The target is a stress-response A/B barrel domain-containing protein from Actinomycetes, possibly a single domain of the full protein.

Target sequence: MFRHVVMFTWTEAATEDQKTEVATRLRELPAVIGELRDYVVGADAGINEGNYDFAVVADFDSPEDYLVYRDHPTHRAVIAEFIAPIVASRAAVQYAF

The site runs from a helix carrying Arg76, Ile79, Ala80 and Ile83, through a loop spanning Ala84 to Val87, into a strand at Ala88 to Arg90. Phe8, Thr11, Ala13 and Arg70 lie nearby.

The binder starts as this 82-residue minibinder: SAEREARKKAKKKLLKLFDEMAEENGLENVTKGDVQHIHNSIDLLLEDSPSPEEAEKAFLKVLAQDAKDIKEREAAEKAAAQ

Backbone model:
């Protein structure tokens, strides 16, 4: 199994509608990207200060299946149309398990 | 590596597009937050786009929104200072 974890912070200009749209569009990806074995996304709960704003956890059978997801046109469209316009910072880690 | 250098070169071009947009729109107060957003937007688009040309196309849309957002912020700051 291969896991891709990414976290974002959003810009101060980002609206709640823009943030919600990111979650909505990402949650549609499992229906069109069969390589996604498990896919969980969500906004930070707001309990602790200093956390990132949003997280994605994506599981694949292999690093090669992650590359299919990365390069998938529907995933690229979500990045370009909904994430890139509001991203402030990004952190990621990927590992086999 | 050649791939890392090509991405660096592509990123430098996209950063220049931001500079040109800021100049054309007379933006006076580009913040560290604006710069952080621009760098991370570029990095995402270059990683995920099929070509530098597709990344540029998508980035021009990001810049159009940024120009609007920064101009609105500057206008609001001017109004609040009066």
């Amino acid at each position: 199994m291969f896991r891709h974890v990414v976290m974002f912070t959003w810009t101060e200009a980002a609206t709640e509608d823009q943030k919600t749209e990111v979650a909505t569009r990402l949650r549609e990806l499992p229906a069109v990207i069969g390589e996604l074995r498990d896919y969980v996304v969500g906004a930070d709960a707001g309990i602790n200060e200093g956390n990132y704003d949003f997280a994605v956890v994506a599981d694949f059978d292999s690093p090669e299946d992650y590359l299919v997801y990365r390069d998938h046109p529907t995933h690229r469209a979500v990045i370009a149309e909904f994430i890139a316009p509001i991203v402030a910072s990004r952190a990621a880690v990927q590992y086999a398990f | 590596s050649a791939e890392r250098e090509a991405r660096k070169k592509a990123k430098k071009k996209l950063l220049k597009l931001f500079d040109e947009m800021a100049e054309e729109n007379g933006l006076e107060n580009v913040t560290k937050g604006d710069v952080q957003h621009i760098h991370n937007s570029i990095d995402l688009l270059l990683e995920d786009s099929p070509s530098p040309e597709e990344a540029e196309k998508a980035f021009l849309k990001v810049l159009a929104q940024d120009a609007k957002d920064i101009k609105e912020r500057e206008a609001a700051e001017k109004a609040a200072a009066q």

Its second helix supplies most of the interface, from Gln36 to Asp48, joined by Pro50 in the following loop and by Val62 and Asp69 on the third helix. All structures and effects here are predicted, with no input from measured binding. Each design is made from the template, meaning the best design so far, and compared with it.

## Design 1: positions 37 and 62

Against the starting template, p.His37Leu with p.Val62Phe is predicted to be far worse. Binder His37 rests against target Thr11 and Pro85 and hydrogen-bonds to the Val87 backbone, while binder Val62 covers target Ala84 and Pro85. Leucine cannot make that bond and phenylalanine may crowd the loop, but the edited binder cannot be placed reliably enough to check.

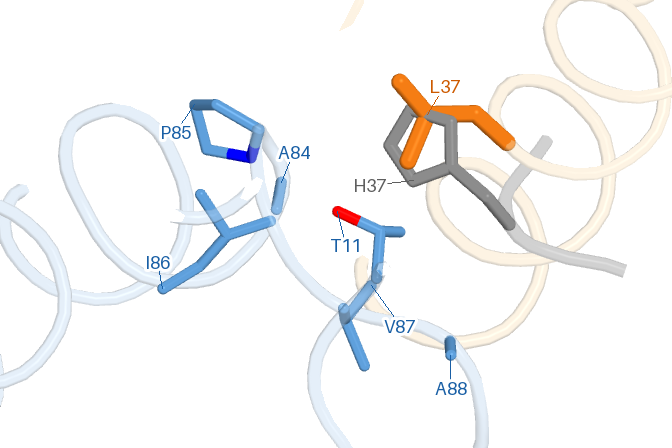
The p.His37Leu edit near target Thr11, Pro85 and Val87, with the old side chain gray, the new one orange and target residues blue. The close-ups each come from a single predicted structure, whose polar contacts are dashed; the text goes by what most predictions agree on, which may be fewer bonds.

## Design 2: position 40

Incorporating p.Asn40Thr greatly boosts predicted affinity. Like asparagine, the threonine lies against target Val87 and Ala88 and hydrogen-bonds to the Ala88 backbone, but it also reaches Ser89. Its hydroxyl and methyl group probably combine polar anchoring with a closer fit to the strand. This design becomes the template.

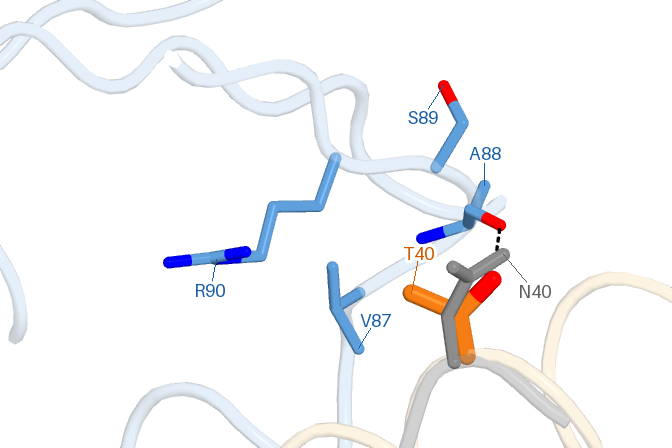
The p.Asn40Thr edit beside target Val87, Ala88 and Ser89.

## Design 3: positions 36 and 40

Take p.Gln36Asn with p.Thr40Val, a pair that hurts predicted binding. Valine keeps threonine's shape and packing, but without a hydroxyl it loses the bond to the target Ala88 backbone. The shorter binder Asn36 only grazes Ala88, so either loss could matter.

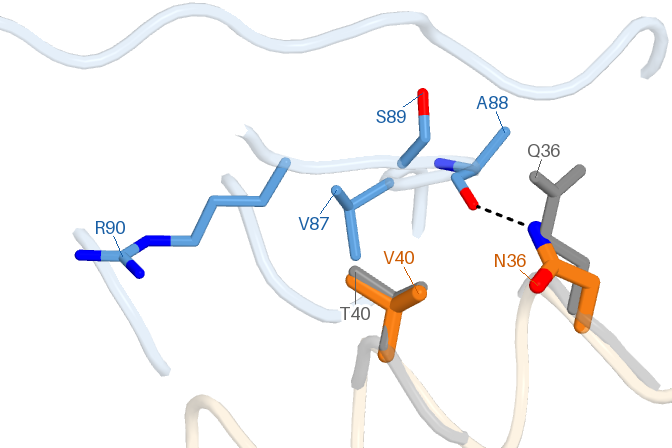
The p.Thr40Val and p.Gln36Asn edits beside target Val87 to Arg90.

## Design 4: positions 40 and 62

Once p.Thr40Glu and p.Val62Asn are introduced, the modelled interaction weakens sharply. Binder Glu40 loses the bond to target Ala88, and the polar Asn62 keeps target Pro85 but releases Ala84. Binder Gln36 picks up a bond to the Ala88 backbone and binder His37 gains target Ile86, apparently without compensating.

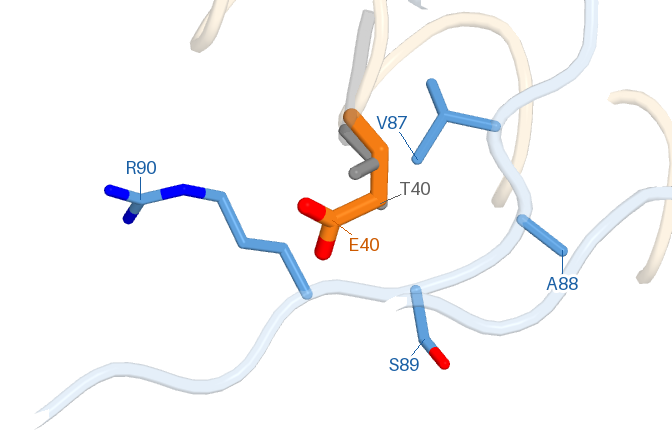
The p.Thr40Glu edit beside target Val87, Ala88 and Ser89.

## Design 5: position 41

Adding p.Ser41Val should make binding weaker. Serine hydrogen-bonds to the target Ala84 backbone, whereas valine only leans on that residue. Binder Leu45, Asp48 and Val62 also lose contact with target Ala84, Ile79 and Pro85, respectively, suggesting that the small hydroxyl side chain helps seat the binder.

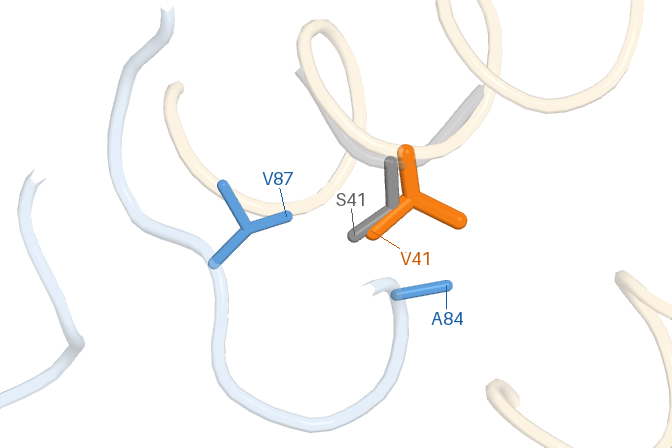
The p.Ser41Val edit near target Ala84 and Val87.

## Design 6: position 66

On the binder's third helix, p.Asp66Arg is expected to lower affinity substantially. Aspartate just brushes target Pro85, and arginine just brushes Thr11 and Ala13. Such marginal contacts do not explain so large a drop.

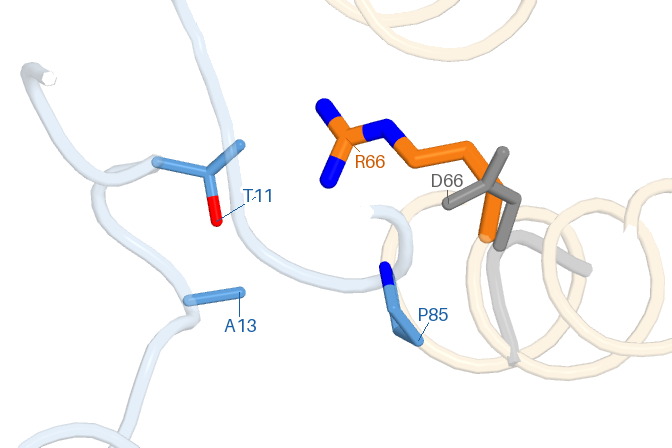
The p.Asp66Arg edit with target Thr11, Ala13 and Pro85.

## Design 7: positions 48 and 49

Compared with the template, p.Asp48Ser with p.Ser49Val is computed to be about equivalent. Binder residue 48 loses its backbone hydrogen bond to target Arg76 but stays against Ile79, and loop residue 49 skims Arg76 either way. That bond appears dispensable, and the template is unchanged.

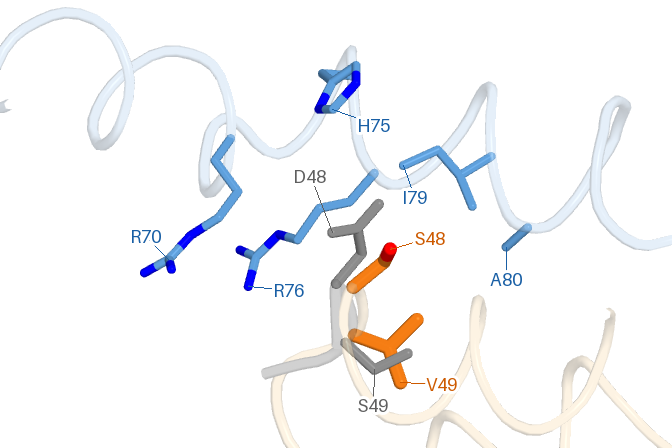
The p.Asp48Ser and p.Ser49Val edits near target Arg76 and Ile79.

## Design 8: positions 41 and 66

Incorporating p.Ser41Tyr and p.Asp66Tyr severely reduces predicted affinity. No dependable bound arrangement emerges. A large ring probably fits poorly where binder Ser41 bonds to the target Ala84 backbone, although the second tyrosine, replacing a residue beside target Pro85, may also contribute.

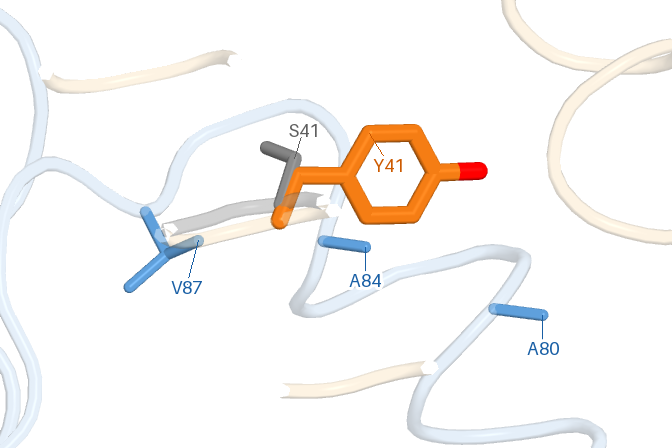
The p.Ser41Tyr edit with target Ala80, Ala84 and Val87.

## Design 9: positions 48 and 66

Consider p.Asp48Asn with p.Asp66Arg, which together help predicted binding. Binder Asn48 keeps target Ile79 while giving up the backbone bond to Arg76. Binder Arg66 now forms a salt bridge with target Glu12, and binder His37 gains target Ile86. The same arginine alone made no such bridge and fared much worse, so its effect seems to depend on context. Both edits enter the template, and the gain belongs to the pair.

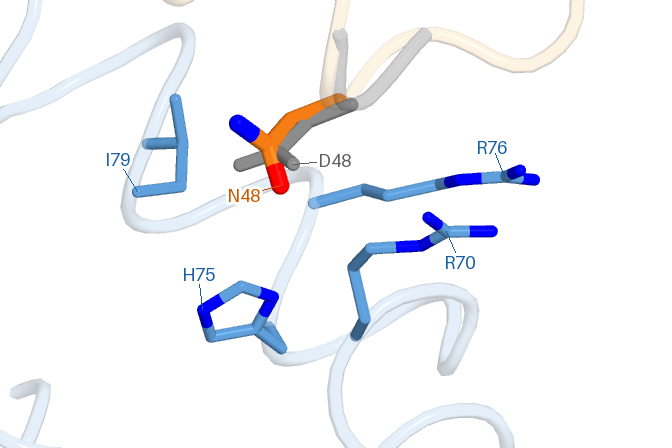
The p.Asp48Asn edit near target Arg76 and Ile79.

## Design 10: position 14

Once p.Leu14Met is introduced, the modelled interaction persists essentially unaltered. This position is on the binder's first helix, where neither side chain makes lasting contact with the target. The template keeps leucine.

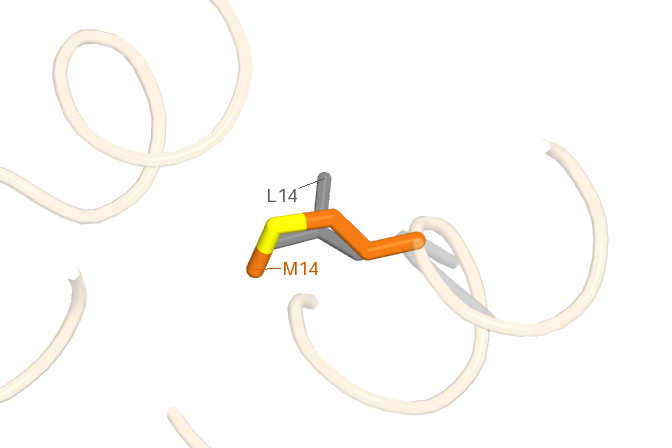
The p.Leu14Met edit, with no target residue near enough to draw.

## Design 11: positions 45 and 49

Adding p.Leu45Phe and p.Ser49Glu is predicted to make binding weaker. Phenylalanine covers target Ala80 and Ala84 as leucine does, while glutamate only skirts Arg76 and Ala80, forming no salt bridge. Binder Leu44 trades target Ile79 for Arg90, and binder His37 and Ser41 lose packing against target Ile86 and Ala84, respectively. The larger ring may be nudging the helix.

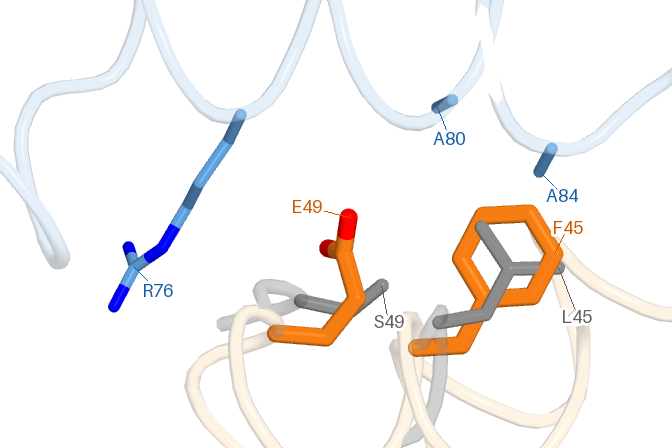
The p.Leu45Phe and p.Ser49Glu edits with target Arg76, Ala80 and Ala84.

## Design 12: positions 44 and 69

Together, p.Leu44Pro and p.Asp69Ser are expected to lower affinity drastically. In the current template, binder Leu44 sits against target Ile79 and Ile83, and binder Asp69 against target Ala13. The new complex is too uncertain to interpret, but proline would likely distort the main binding helix as well as remove a hydrophobic contact.

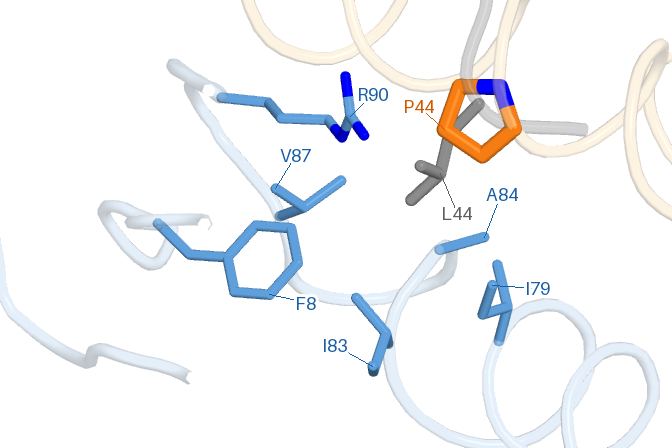
The p.Leu44Pro edit among target Phe8, Ile79 and Ile83.

## Design 13: positions 40 and 41

Relative to the template, p.Thr40Leu with p.Ser41Trp is predicted to be worse. Both hydroxyls go, along with their bonds to the target backbone at Ala88 and Ala84. Tryptophan reaches target Pro85 and binder Glu47 and Asn48 engage target Arg76, but binder Gln36, Leu44 and Leu45 each lose a packing partner. Bulk seems a poor substitute for these bonds.

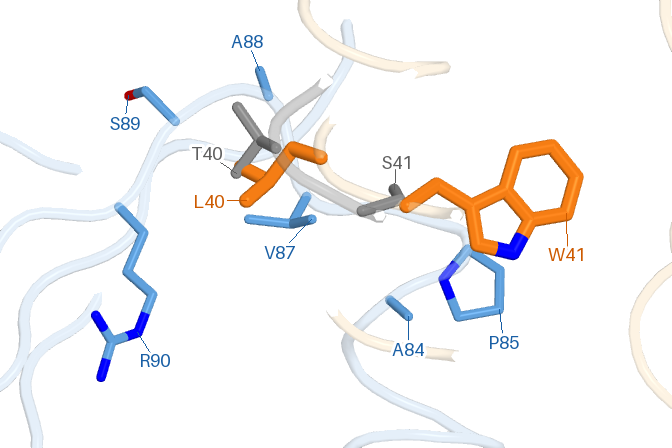
The p.Thr40Leu and p.Ser41Trp edits along target Ala84, Pro85, Val87 and Ala88.

## Design 14: positions 37 and 47

Now take p.His37Phe with p.Glu47Trp, which badly hurts predicted binding. Phenylalanine preserves histidine's packing against target Thr11, Pro85 and Ile86 but cannot bond to the Val87 backbone. Tryptophan gives up binder Glu47's salt bridge to target Arg70 and finds no stable partner. Two polar links vanish together, so their costs cannot be separated.

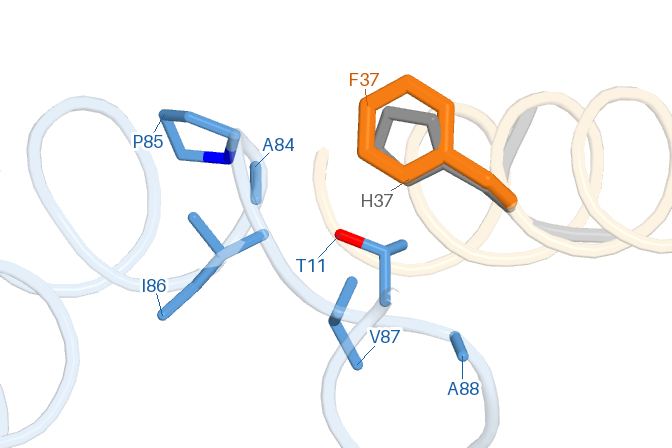
The p.His37Phe edit with target Thr11, Pro85, Ile86 and Val87.

## Design 15: positions 44 and 58

Once p.Leu44Phe and p.Ala58Leu are introduced, the computed interaction weakens greatly. Binder Phe44 adds target Phe8 and Arg90 to its contacts with Ile79 and Ile83, and binder Leu58 closes onto target Ala80 from the third helix. Yet binder Ser41 loses its packing against target Ala84, so the added volume may prop the surfaces apart.

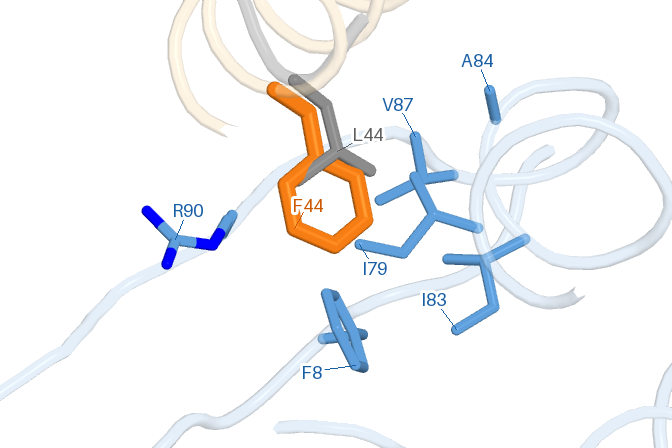
The p.Leu44Phe edit among target Phe8, Ile79, Ile83 and Arg90.

## Design 16: position 65

Adding p.Gln65Leu should loosen binding. This third-helix glutamine has no persistent target contact, whereas leucine settles on target Pro85. Binder His37 shifts its packing from target Pro85 and Ile86 to Ala88, which binder Gln36 releases. The leucine may be competing with histidine for the loop.

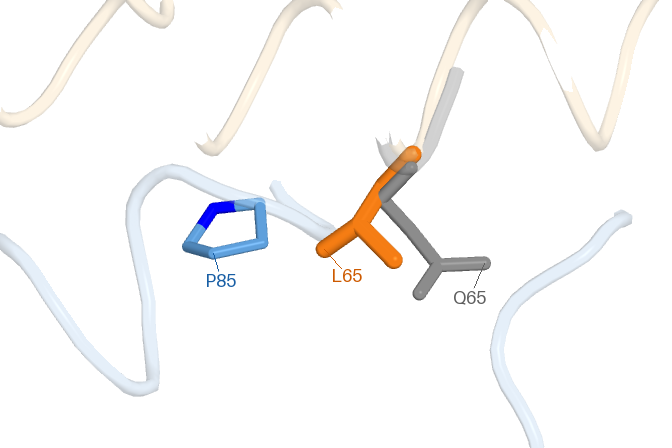
The p.Gln65Leu edit beside target Pro85.

## Design 17: positions 37 and 49

In the binder, p.His37Phe with p.Ser49Trp is expected to lower affinity steeply. Phenylalanine now touches target Thr11 and Ala88, losing Pro85, Ile86 and the Val87 backbone bond. Tryptophan spreads over target Arg76, Ile79 and Ala80, while binder Leu44 loses target Ile83. A second large drop with phenylalanine at 37 points toward the histidine, though neither design isolates it.

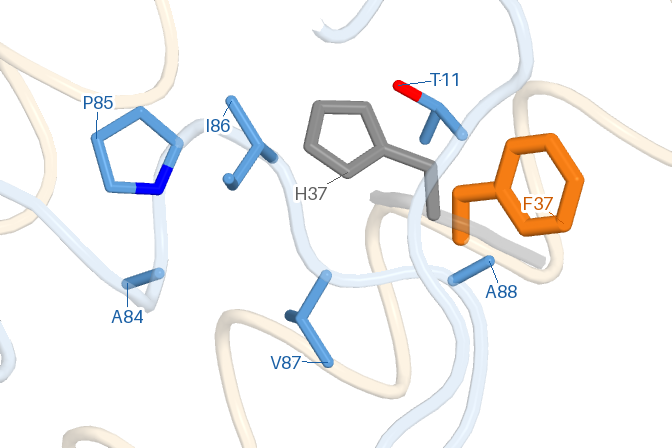
The p.His37Phe edit near target Thr11, Pro85, Val87 and Ala88.

## Design 18: positions 36 and 62

Set against the template, p.Gln36Tyr with p.Val62Leu is computed to be worse. Tyrosine retains little of glutamine's contact with target Ala88, while leucine still covers Ala84 and Pro85. Binder Arg66 gains a bond to the Ala84 backbone, but binder His37 loses target Pro85, Ile86 and its Val87 bond. That indirect disturbance plausibly accounts for the cost.

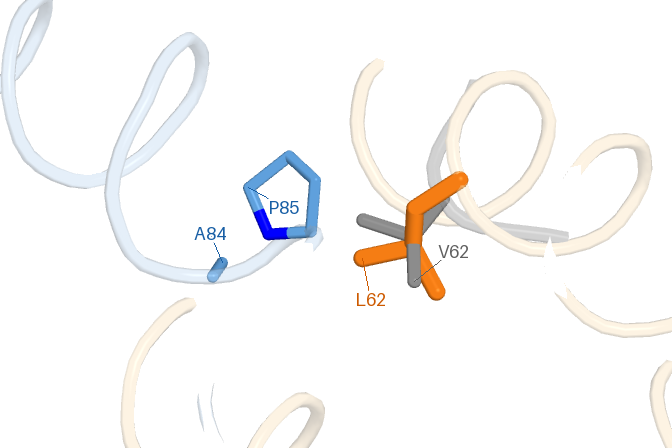
The p.Val62Leu edit beside target Ala84 and Pro85.

## Design 19: positions 50 and 69

Incorporating p.Pro50Ala and p.Asp69Asn raises predicted affinity. Alanine in the binder loop has less contact with target Arg76 than proline does, asparagine keeps target Ala13, and binder His37 loses target Ile86. These contacts do not explain the gain, though a freer loop or the removal of a negative charge might. Both edits are carried forward.

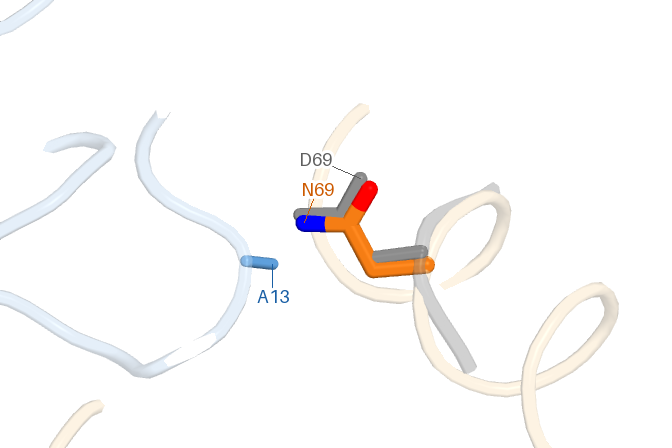
The p.Asp69Asn edit beside target Ala13.

## The resulting binder

Design 19 is the best overall and is predicted to be far better than the start. It carries p.Asn40Thr, p.Asp48Asn, p.Pro50Ala, p.Asp66Arg and p.Asp69Asn, and its interface is modelled with confidence.

Final sequence: SAEREARKKAKKKLLKLFDEMAEENGLENVTKGDVQHIHTSIDLLLENSASPEEAEKAFLKVLAQRAKNIKEREAAEKAAAQ

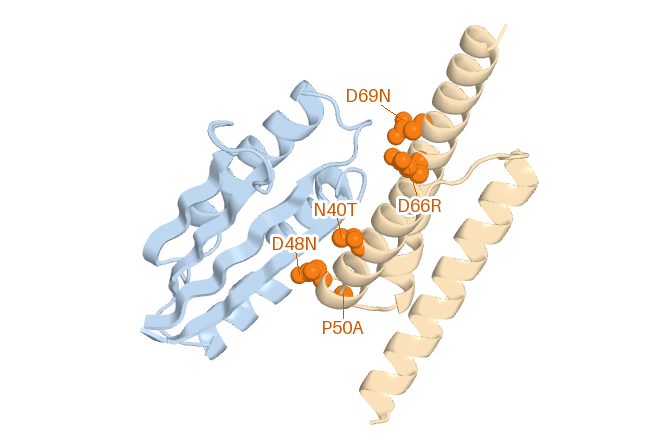
The final complex, with the target pale blue, the binder pale orange and side chains that differ from the start as orange spheres.

## What this target wants

The predictions favor a helix whose side chains hydrogen-bond to the target's backbone: binder His37 to target Val87, Thr40 to target Ala88, and Ser41 to target Ala84. Single edits support positions 40 and 41, whereas the case for His37 rests on paired edits and indirect shifts. Of the residues tried at 40, only threonine both makes the bond and reaches target Ser89.

Around these bonds, the predictions favor moderately sized aliphatic side chains: binder Leu44 against target Ile79 and Ile83, Leu45 over target Ala80 and Ala84, and Val62 over target Ala84 and Pro85. At the rim, the best design keeps binder Gln36 against target Ala88 and pairs binder Glu47 with target Arg70. Binder Asn48 with Arg66, and Ala50 with Asn69, are supported only as pairs.

The predictions argue against removing the three central hydrogen bonds, putting proline in the binding helix, or adding bulk that unsettles binder His37 or Ser41. Every design that introduces a large aromatic side chain fares worse, even when it gains contacts, so the modelled preference is for a close fit with compact side chains.